The target is a bacterial phospholipid/glycerol acyltransferase domain-containing protein.

Target sequence: MPRRGNRASRGIARLILSLLGWRIRGALPNLPRMVLIGAPHTSNWDFVVAMATAYALGVRVSWVGKIELFRPPLGMLFRWLGGVPVDRSASSGFVEQMVAEFRRRRQFVLALAPEGTRRAVTTWRTGFYYIAAGAGVPIVLVTFDSGRRLLHLGPALTPSGDITADMARIRSLYAGILGSGPEPGT

Starting minibinder sequence: SKEEYFKELVKYAKIAFDYLLQYIFSDDHGGPKAIYNYRQFFKYLAIAKYYLIKFLEEVKKENQ

Modelled complex:
């Protein structure tokens, strides 16, 4: 998997997680390319927890942002943090753009939120599934257990071609991981 | 004191970061809400920078 950081940046990241009260459980598979899906989201600060976890593991995790976000002066910072711009005005769609990124890169770990906009929604978007299937890479579940302040890494799932069955299995795996304790209130 | 400067640094860094995150996750990065959050980020970043400088000055004094 793609690497980043050094001893100092890993130490800083672990300090941040400790100050936020978050712990990491599980592990990412040692594979060059994968799609990470992070759920459920309750706060924009979940981005900080996810980024600190990536640095604590020494893994270069990429995330997607609207192309406008990458304008100067902050654009260089966001790219350095692993941001990948998506051009909504381009003729190719989001899924196609991300599959093309996987084809260009020998190592690429892409993190997506199946909930889309971090709103509490009941309907998941399916773009992550078609990206993983089109790129031929596994989907790795990342579970935000905000009640226990626990970020659970894994399991991994390979798209079977039956999206209905695979989405049901993914939702069941999230429920099982969170169901080992009560879900937090609002 | 060094402890007081550090407390203020953390306070204002958290405020600045919250505005940055609100900007990152805006629906319209050219809209008035996004521009407000963008401006607030830089405002509180400058305040946090001031306290960082004061904290480092106190650390340097203690190491002399």
């Amino acid at each position: 998997m793609p690497r980043r950081g050094n001893r100092a940046s890993r130490g800083i990241a672990r300090l941040i997680l400790s100050l936020l009260g978050w712990r990491i459980r599980g592990a990412l598979p040692n594979l060059p390319r994968m799609v990470l899906i992070g759920a459920p989201h309750t706060s924009n600060w979940d981005f900080v927890v996810a980024m600190a976890t990536a640095y604590a593991l020494g893994v270069r995790v990429s995330w997607v942002g609207k192309i406008e976000l990458f304008r100067p002066p902050l654009g260089m910072l966001f790219r350095w943090l692993g941001g990948v711009p998506v051009d909504r005005s381009a003729s190719s769609g989001f899924v196609e753009q991300m599959v093309a990124e996987f084809r260009r890169r020998r190592q690429f770990v892409l993190a997506l939120a199946p909930e889309g906009t971090r709103r509490a929604v009941t309907t998941w978007r399916t773009g992550f599934y078609y990206i993983a299937a089109g790129a031929g890479v596994p989907i790795v579940l990342v579970t935000f257990d905000s009640g226990r302040r626990l970020l659970h890494l894994g399991p991994a799932l390979t798209p079977s071609g039956d999206i209905t069955a695979d989405m049901a299995r993914i939702r069941s795996l999230y429920a099982g991981i969170l169901g080992s304790g009560p879900e937090p209130g609002t | 004191s060094k402890e007081e400067y550090f407390k203020e640094l953390v306070k204002y860094a958290k405020i600045a970061f919250d505005y940055l995150l609100q900007y990152i996750f805006s629906d319209d990065h050219g809209g008035p809400k996004a521009i407000y959050n963008y401006r607030q980020f830089f405002k509180y970043l400058a305040i946090a920078k001031y306290y960082l400088i004061k904290f480092l000055e106190e650390v340097k004094k203690e190491n002399q």

All structures and binding outcomes here are computed predictions, not measurements.

What happens when the starting binder takes L21V in helix 1 and D27N in the loop?

Prediction: The pair is expected to reduce affinity and is not kept. Binder L21 lies against target N44, W45, F47 and V48, while binder D27 only grazes target K66. The shorter valine may fill that patch poorly, but the variant has no reliable modelled placement, and neither mutation is isolated.

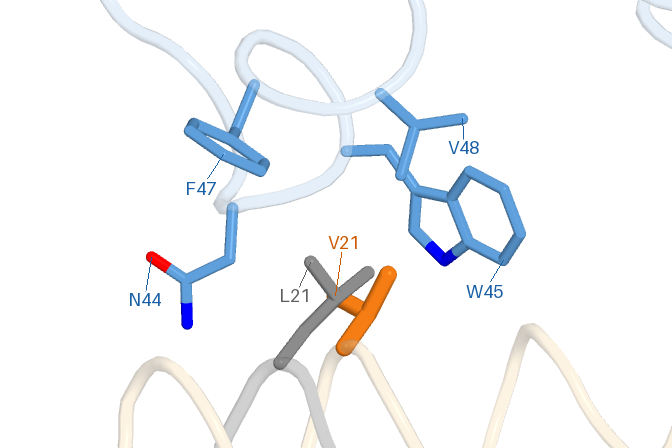
L21V beside target N44, W45, F47 and V48, with the old side chain gray, the new one orange and target residues blue. Each close-up shows one of several predicted models, with close polar atoms joined by dashes; the text follows the consensus of the predictions, so the two can differ.

What does I24L do in helix 1?

Prediction: Modelled affinity is about the same, so the starting design stays. Isoleucine contacts target L69 and F78, and leucine also reaches F47 and W63. Meanwhile, binder H29 loses target K66, which may offset the wider hydrophobic contact.

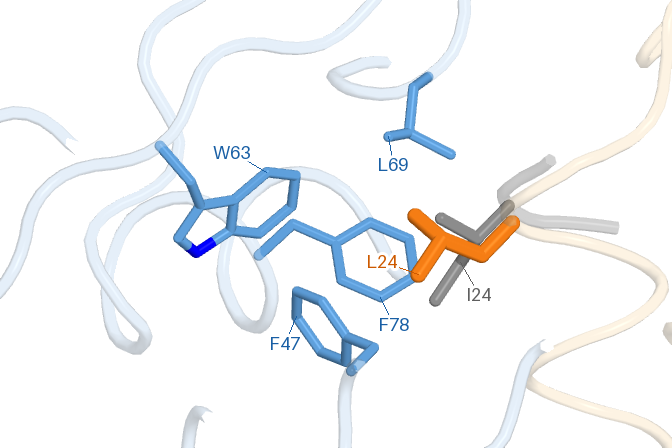
I24L with target F47, W63, L69 and F78.

How do F25H in helix 1 and F41V in helix 2 fare together?

Prediction: They are predicted to diminish binding sharply and are dropped. Binder F25 rests on target N44 and F47, and binder F41 brushes target L74. Both mutations remove hydrophobic surface, a plausible cost, but there is no dependable structure to show the new contacts.

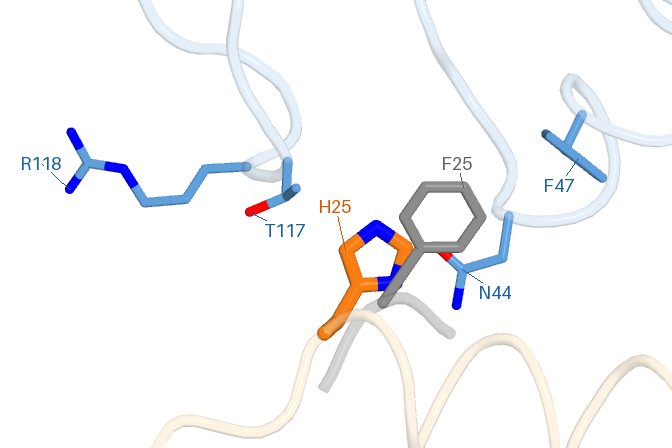
F25H with target N44, F47, T117 and R118.

Does R39K in helix 2 matter?

Prediction: It is predicted to be harmless, with no gain to carry forward. Both side chains are positively charged, and neither makes steady contact with the target.

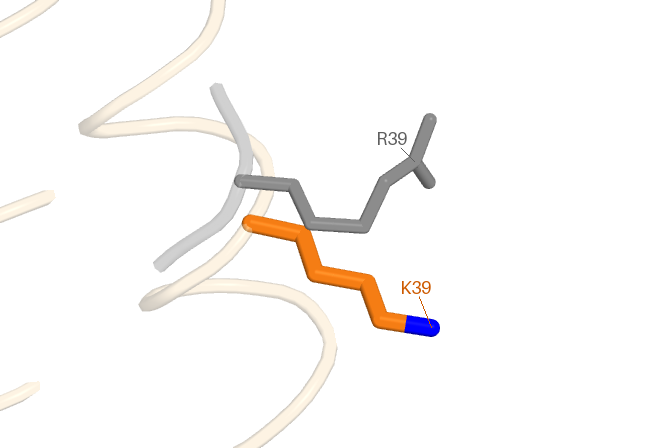
R39K, with no target residue near enough to draw.

What about D27S in the loop?

Prediction: Expected affinity hardly moves, and the binder keeps D27. Aspartate and serine both only skim target K66, so the negative charge seems to add little. This hints that L21V was the costly half of the first variant.

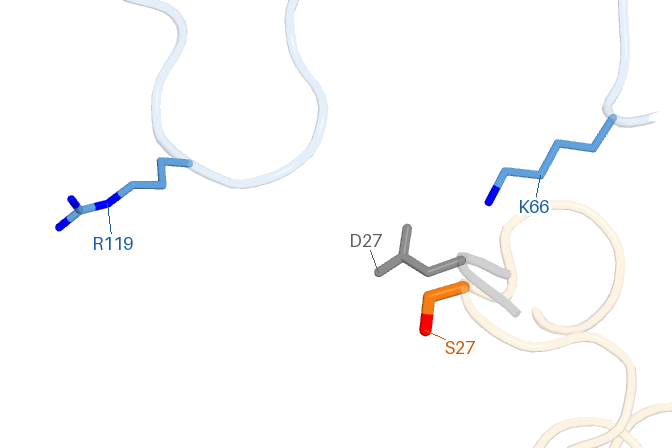
D27S with target K66 and R119.

What follows from Y38T in helix 2?

Prediction: Predicted affinity is much higher, and this becomes the best design so far. Tyrosine sits against target L74, which threonine scarcely reaches. Binder F41 now settles on target L74, binder F42 gains target P73, and binder H29 trades target K66 for E68. The bulky tyrosine may have kept its neighbors from seating on this hydrophobic patch.

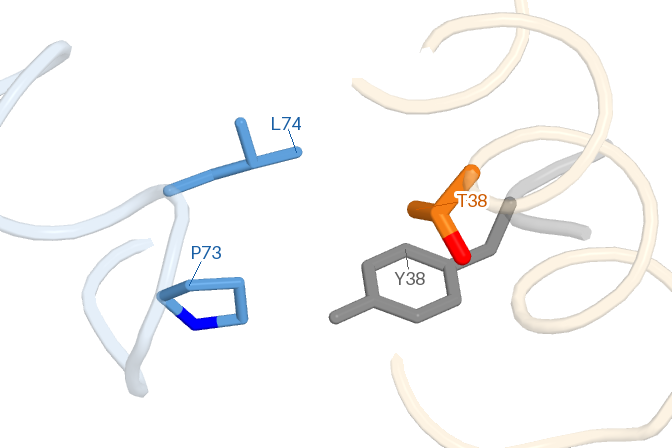
Y38T with target P73 and L74.

With T38 in place, how does F41W fare?

Prediction: The mutation is predicted to be harmful, so the binder retains F41. Tryptophan keeps the contact with target L74 and adds L77, but binder F42 loses target P73 and L74. The larger ring appears to gain its reach at its neighbor's expense.

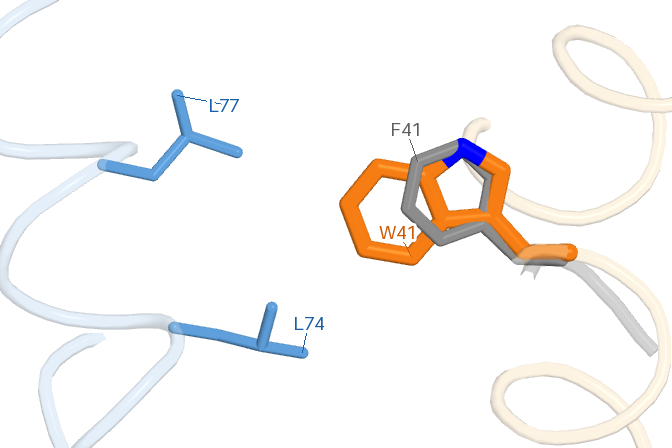
F41W with target L74 and L77.

What does I24L do in the binder carrying T38?

Prediction: Here it is expected to enhance affinity, and it joins Y38T in the best design so far. Leucine again adds target F47 and W63 to L69 and F78. This time binder L20 and F41 also gain target L77, and binder T38 gains target P73. Leucine's shape may pay off only once the bulky tyrosine is gone, so a neutral mutation can merit retesting.

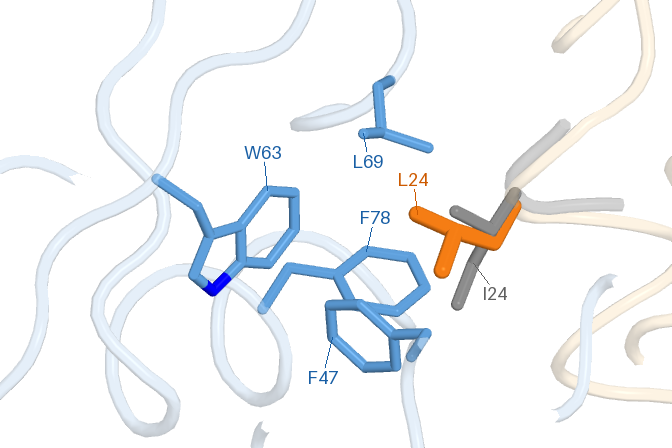
I24L among target F47, W63, L69 and F78.

How does the binder respond to K14G in helix 1?

Prediction: Predicted affinity is lower, and lysine stays. It lies against target W45, which glycine hardly reaches, and binder D18 also loses its packing there. Lysine's long carbon chain probably helps cover the ring, and glycine may also loosen the helix.

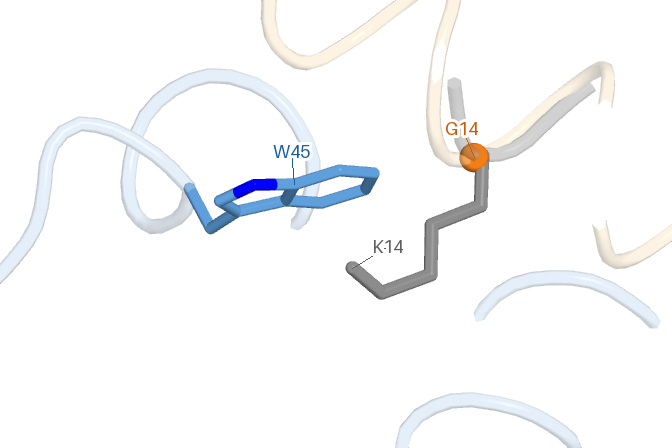
K14G with target W45.

What if the binder takes L24F?

Prediction: This is expected to reduce affinity, so leucine remains. Both side chains contact target F47, W63, L69 and F78. Binder Y23 gains a hydrogen bond to the backbone of target L69, but binder D18 loses its hydrogen bond and packing with target W45, and binder F25 loses target F47. The rigid ring may shift helix 1.

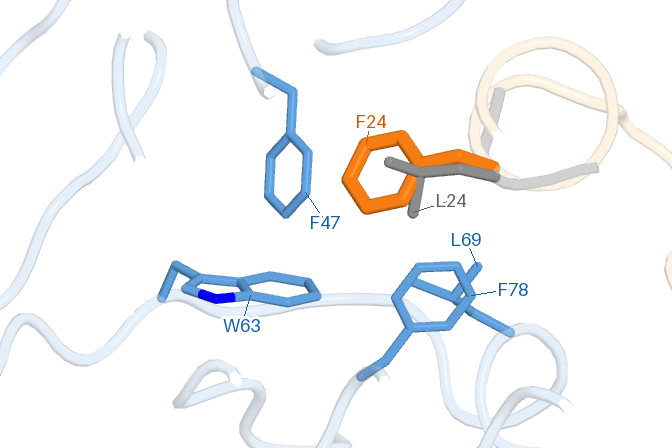
L24F with target F47, W63, L69 and F78.

Does S26A in the loop make a difference?

Prediction: Computed binding is essentially unchanged, and the mutation is left out. Serine has no steady target partner and alanine only brushes target K66, so the hydroxyl seems dispensable.

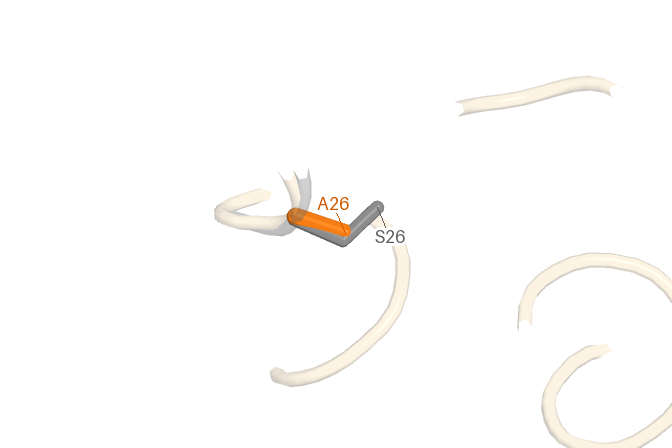
S26A, with no target residue close enough to show.

What is the effect of F41Y?

Prediction: It is predicted to be harmless but no improvement, so phenylalanine stays. Either ring covers target L74 and L77. Unlike tryptophan, tyrosine leaves the contacts of binder F42 intact, perhaps because it is closer to phenylalanine in shape.

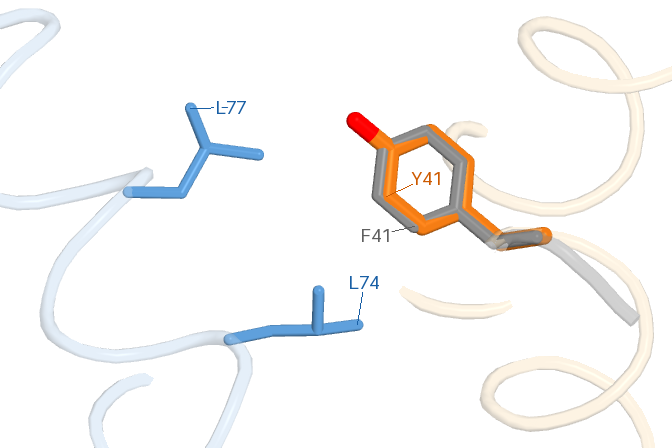
F41Y with target L74 and L77.

What comes of pairing F6M and Y23W in helix 1?

Prediction: Predicted affinity is far lower, and neither is kept. Binder F6 contacts target L19, while binder Y23 lies across target L69, L74 and F78. Tryptophan might crowd that patch, or methionine might replace a ring poorly. The variant cannot be placed with confidence, so the cause remains open.

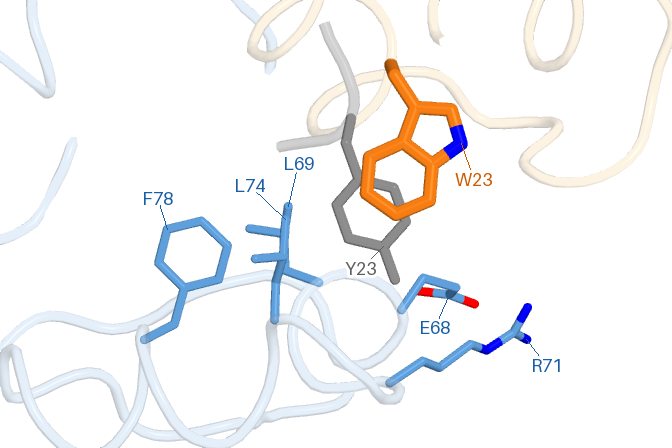
Y23W with target E68, L69, R71, L74 and F78.

How does H29L in the loop fare?

Prediction: It is predicted to diminish binding and is set aside. Like histidine, leucine contacts target K66, E68 and L69. Binder S26 gains a backbone hydrogen bond to target K66, but packing is lost between binder D18 and target W45, and between binder T38 and target P73. Polar histidine may suit this partly charged surface better.

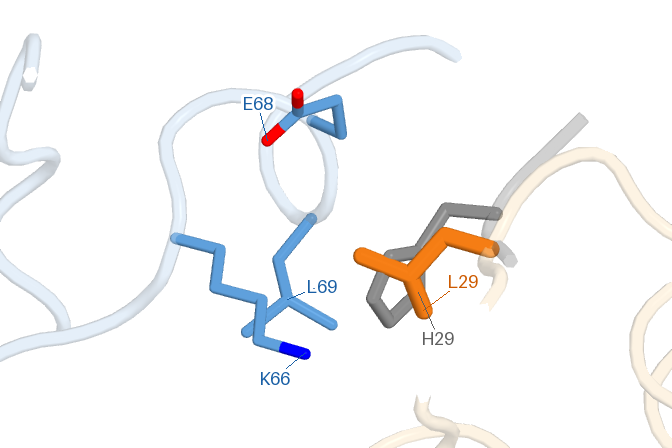
H29L with target K66, E68 and L69.

And H29W at the same position?

Prediction: This is expected to reduce affinity greatly, so histidine stays. Tryptophan keeps target K66 and E68 but loses L69. The backbone hydrogen bond from binder D27 to target K66 disappears, binder L20 loses target L77, and binder T38 loses target P73. The large ring probably displaces the loop and disturbs nearby packing.

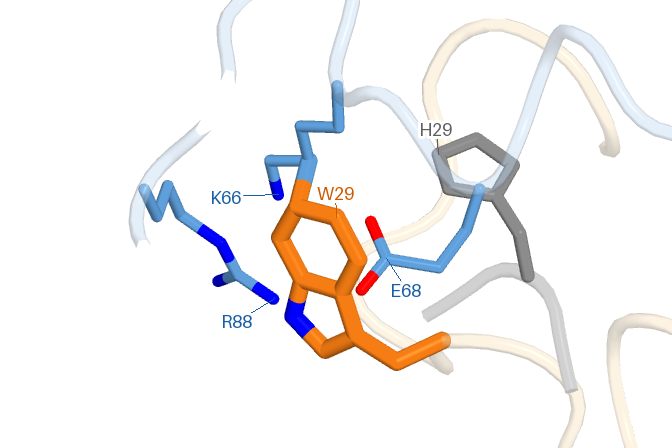
H29W with target K66, E68 and R88, the old binder overlaid on the new pose.

What does F25H do by itself?

Prediction: Modelled affinity holds about level, and the mutation is not adopted. Histidine retains target N44 but gives up F47. This points to F41V, or the combination, as the trouble in the earlier pair, although the binder has since acquired T38 and L24.

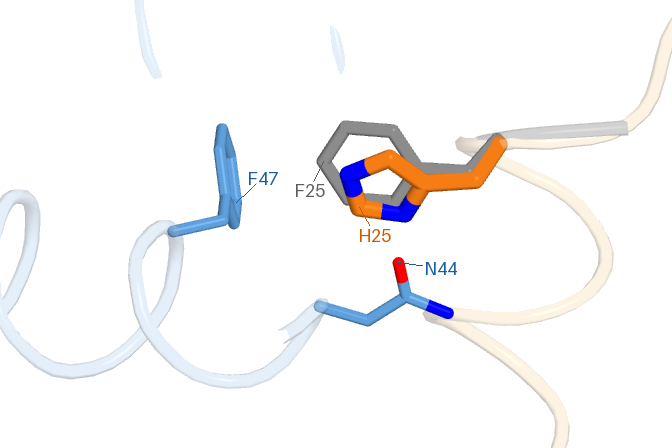
F25H with target N44 and F47.

What happens with F17I and L24M together in helix 1?

Prediction: The pair is predicted to boost binding, and both are carried forward. Binder I17 rests on target W45 as F17 did, and binder M24 keeps target F47, W63, L69 and F78. Flexible methionine may fit that largely aromatic pocket more closely, but the unchanged contacts do not explain the gain, and neither mutation can be credited alone.

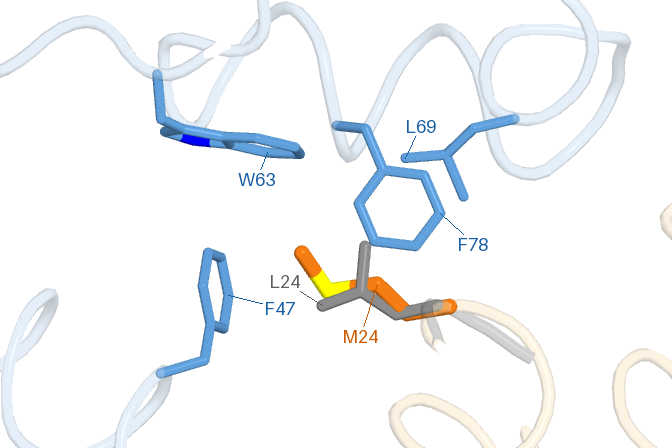
L24M with target F47, W63, L69 and F78.

The best design overall differs from the start by F17I, I24M and Y38T. Its predicted affinity is much higher, and its interface is modelled with confidence.

Final sequence: SKEEYFKELVKYAKIAIDYLLQYMFSDDHGGPKAIYNTRQFFKYLAIAKYYLIKFLEEVKKENQ

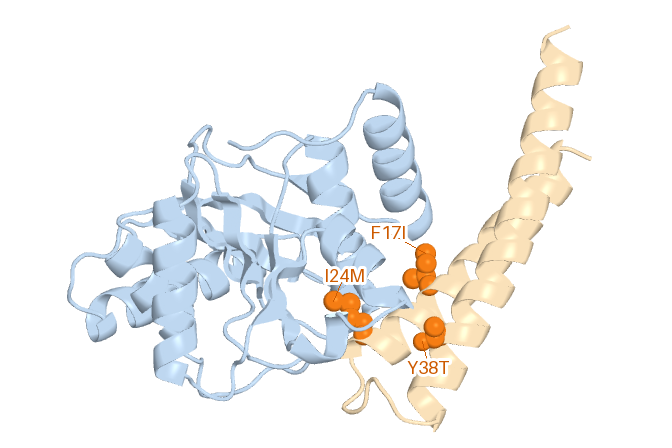
The final complex, with the target pale blue, the binder pale orange and side chains that differ from the start as orange spheres.

The predictions favor a binder with a largely hydrophobic face on helix 1. Binder L20, L21 and Y23 supply much of that face, with leucine or methionine at position 24 reaching target F47, W63, L69 and F78. Methionine is supported only alongside binder I17. Target W45 is covered by binder K14, I17 and L21, with a hydrogen bond from binder D18. In the binder's loop, histidine is preferred at 29, beside target K66, E68 and L69. On binder helix 2, a small threonine at 38, phenylalanine or tyrosine at 41, and F42 suit the patch formed by target P73, L74 and L77.

Binder positions 25, 26, 27 and 39 tolerate the single mutations tried. The predictions argue against glycine at 14, phenylalanine at 24, leucine or tryptophan at 29, tyrosine at 38 and tryptophan at 41, as well as the pairs L21V/D27N, F25H/F41V and F6M/Y23W. Overall, they favor side chains that fit their own patch while leaving their neighbors' contacts intact.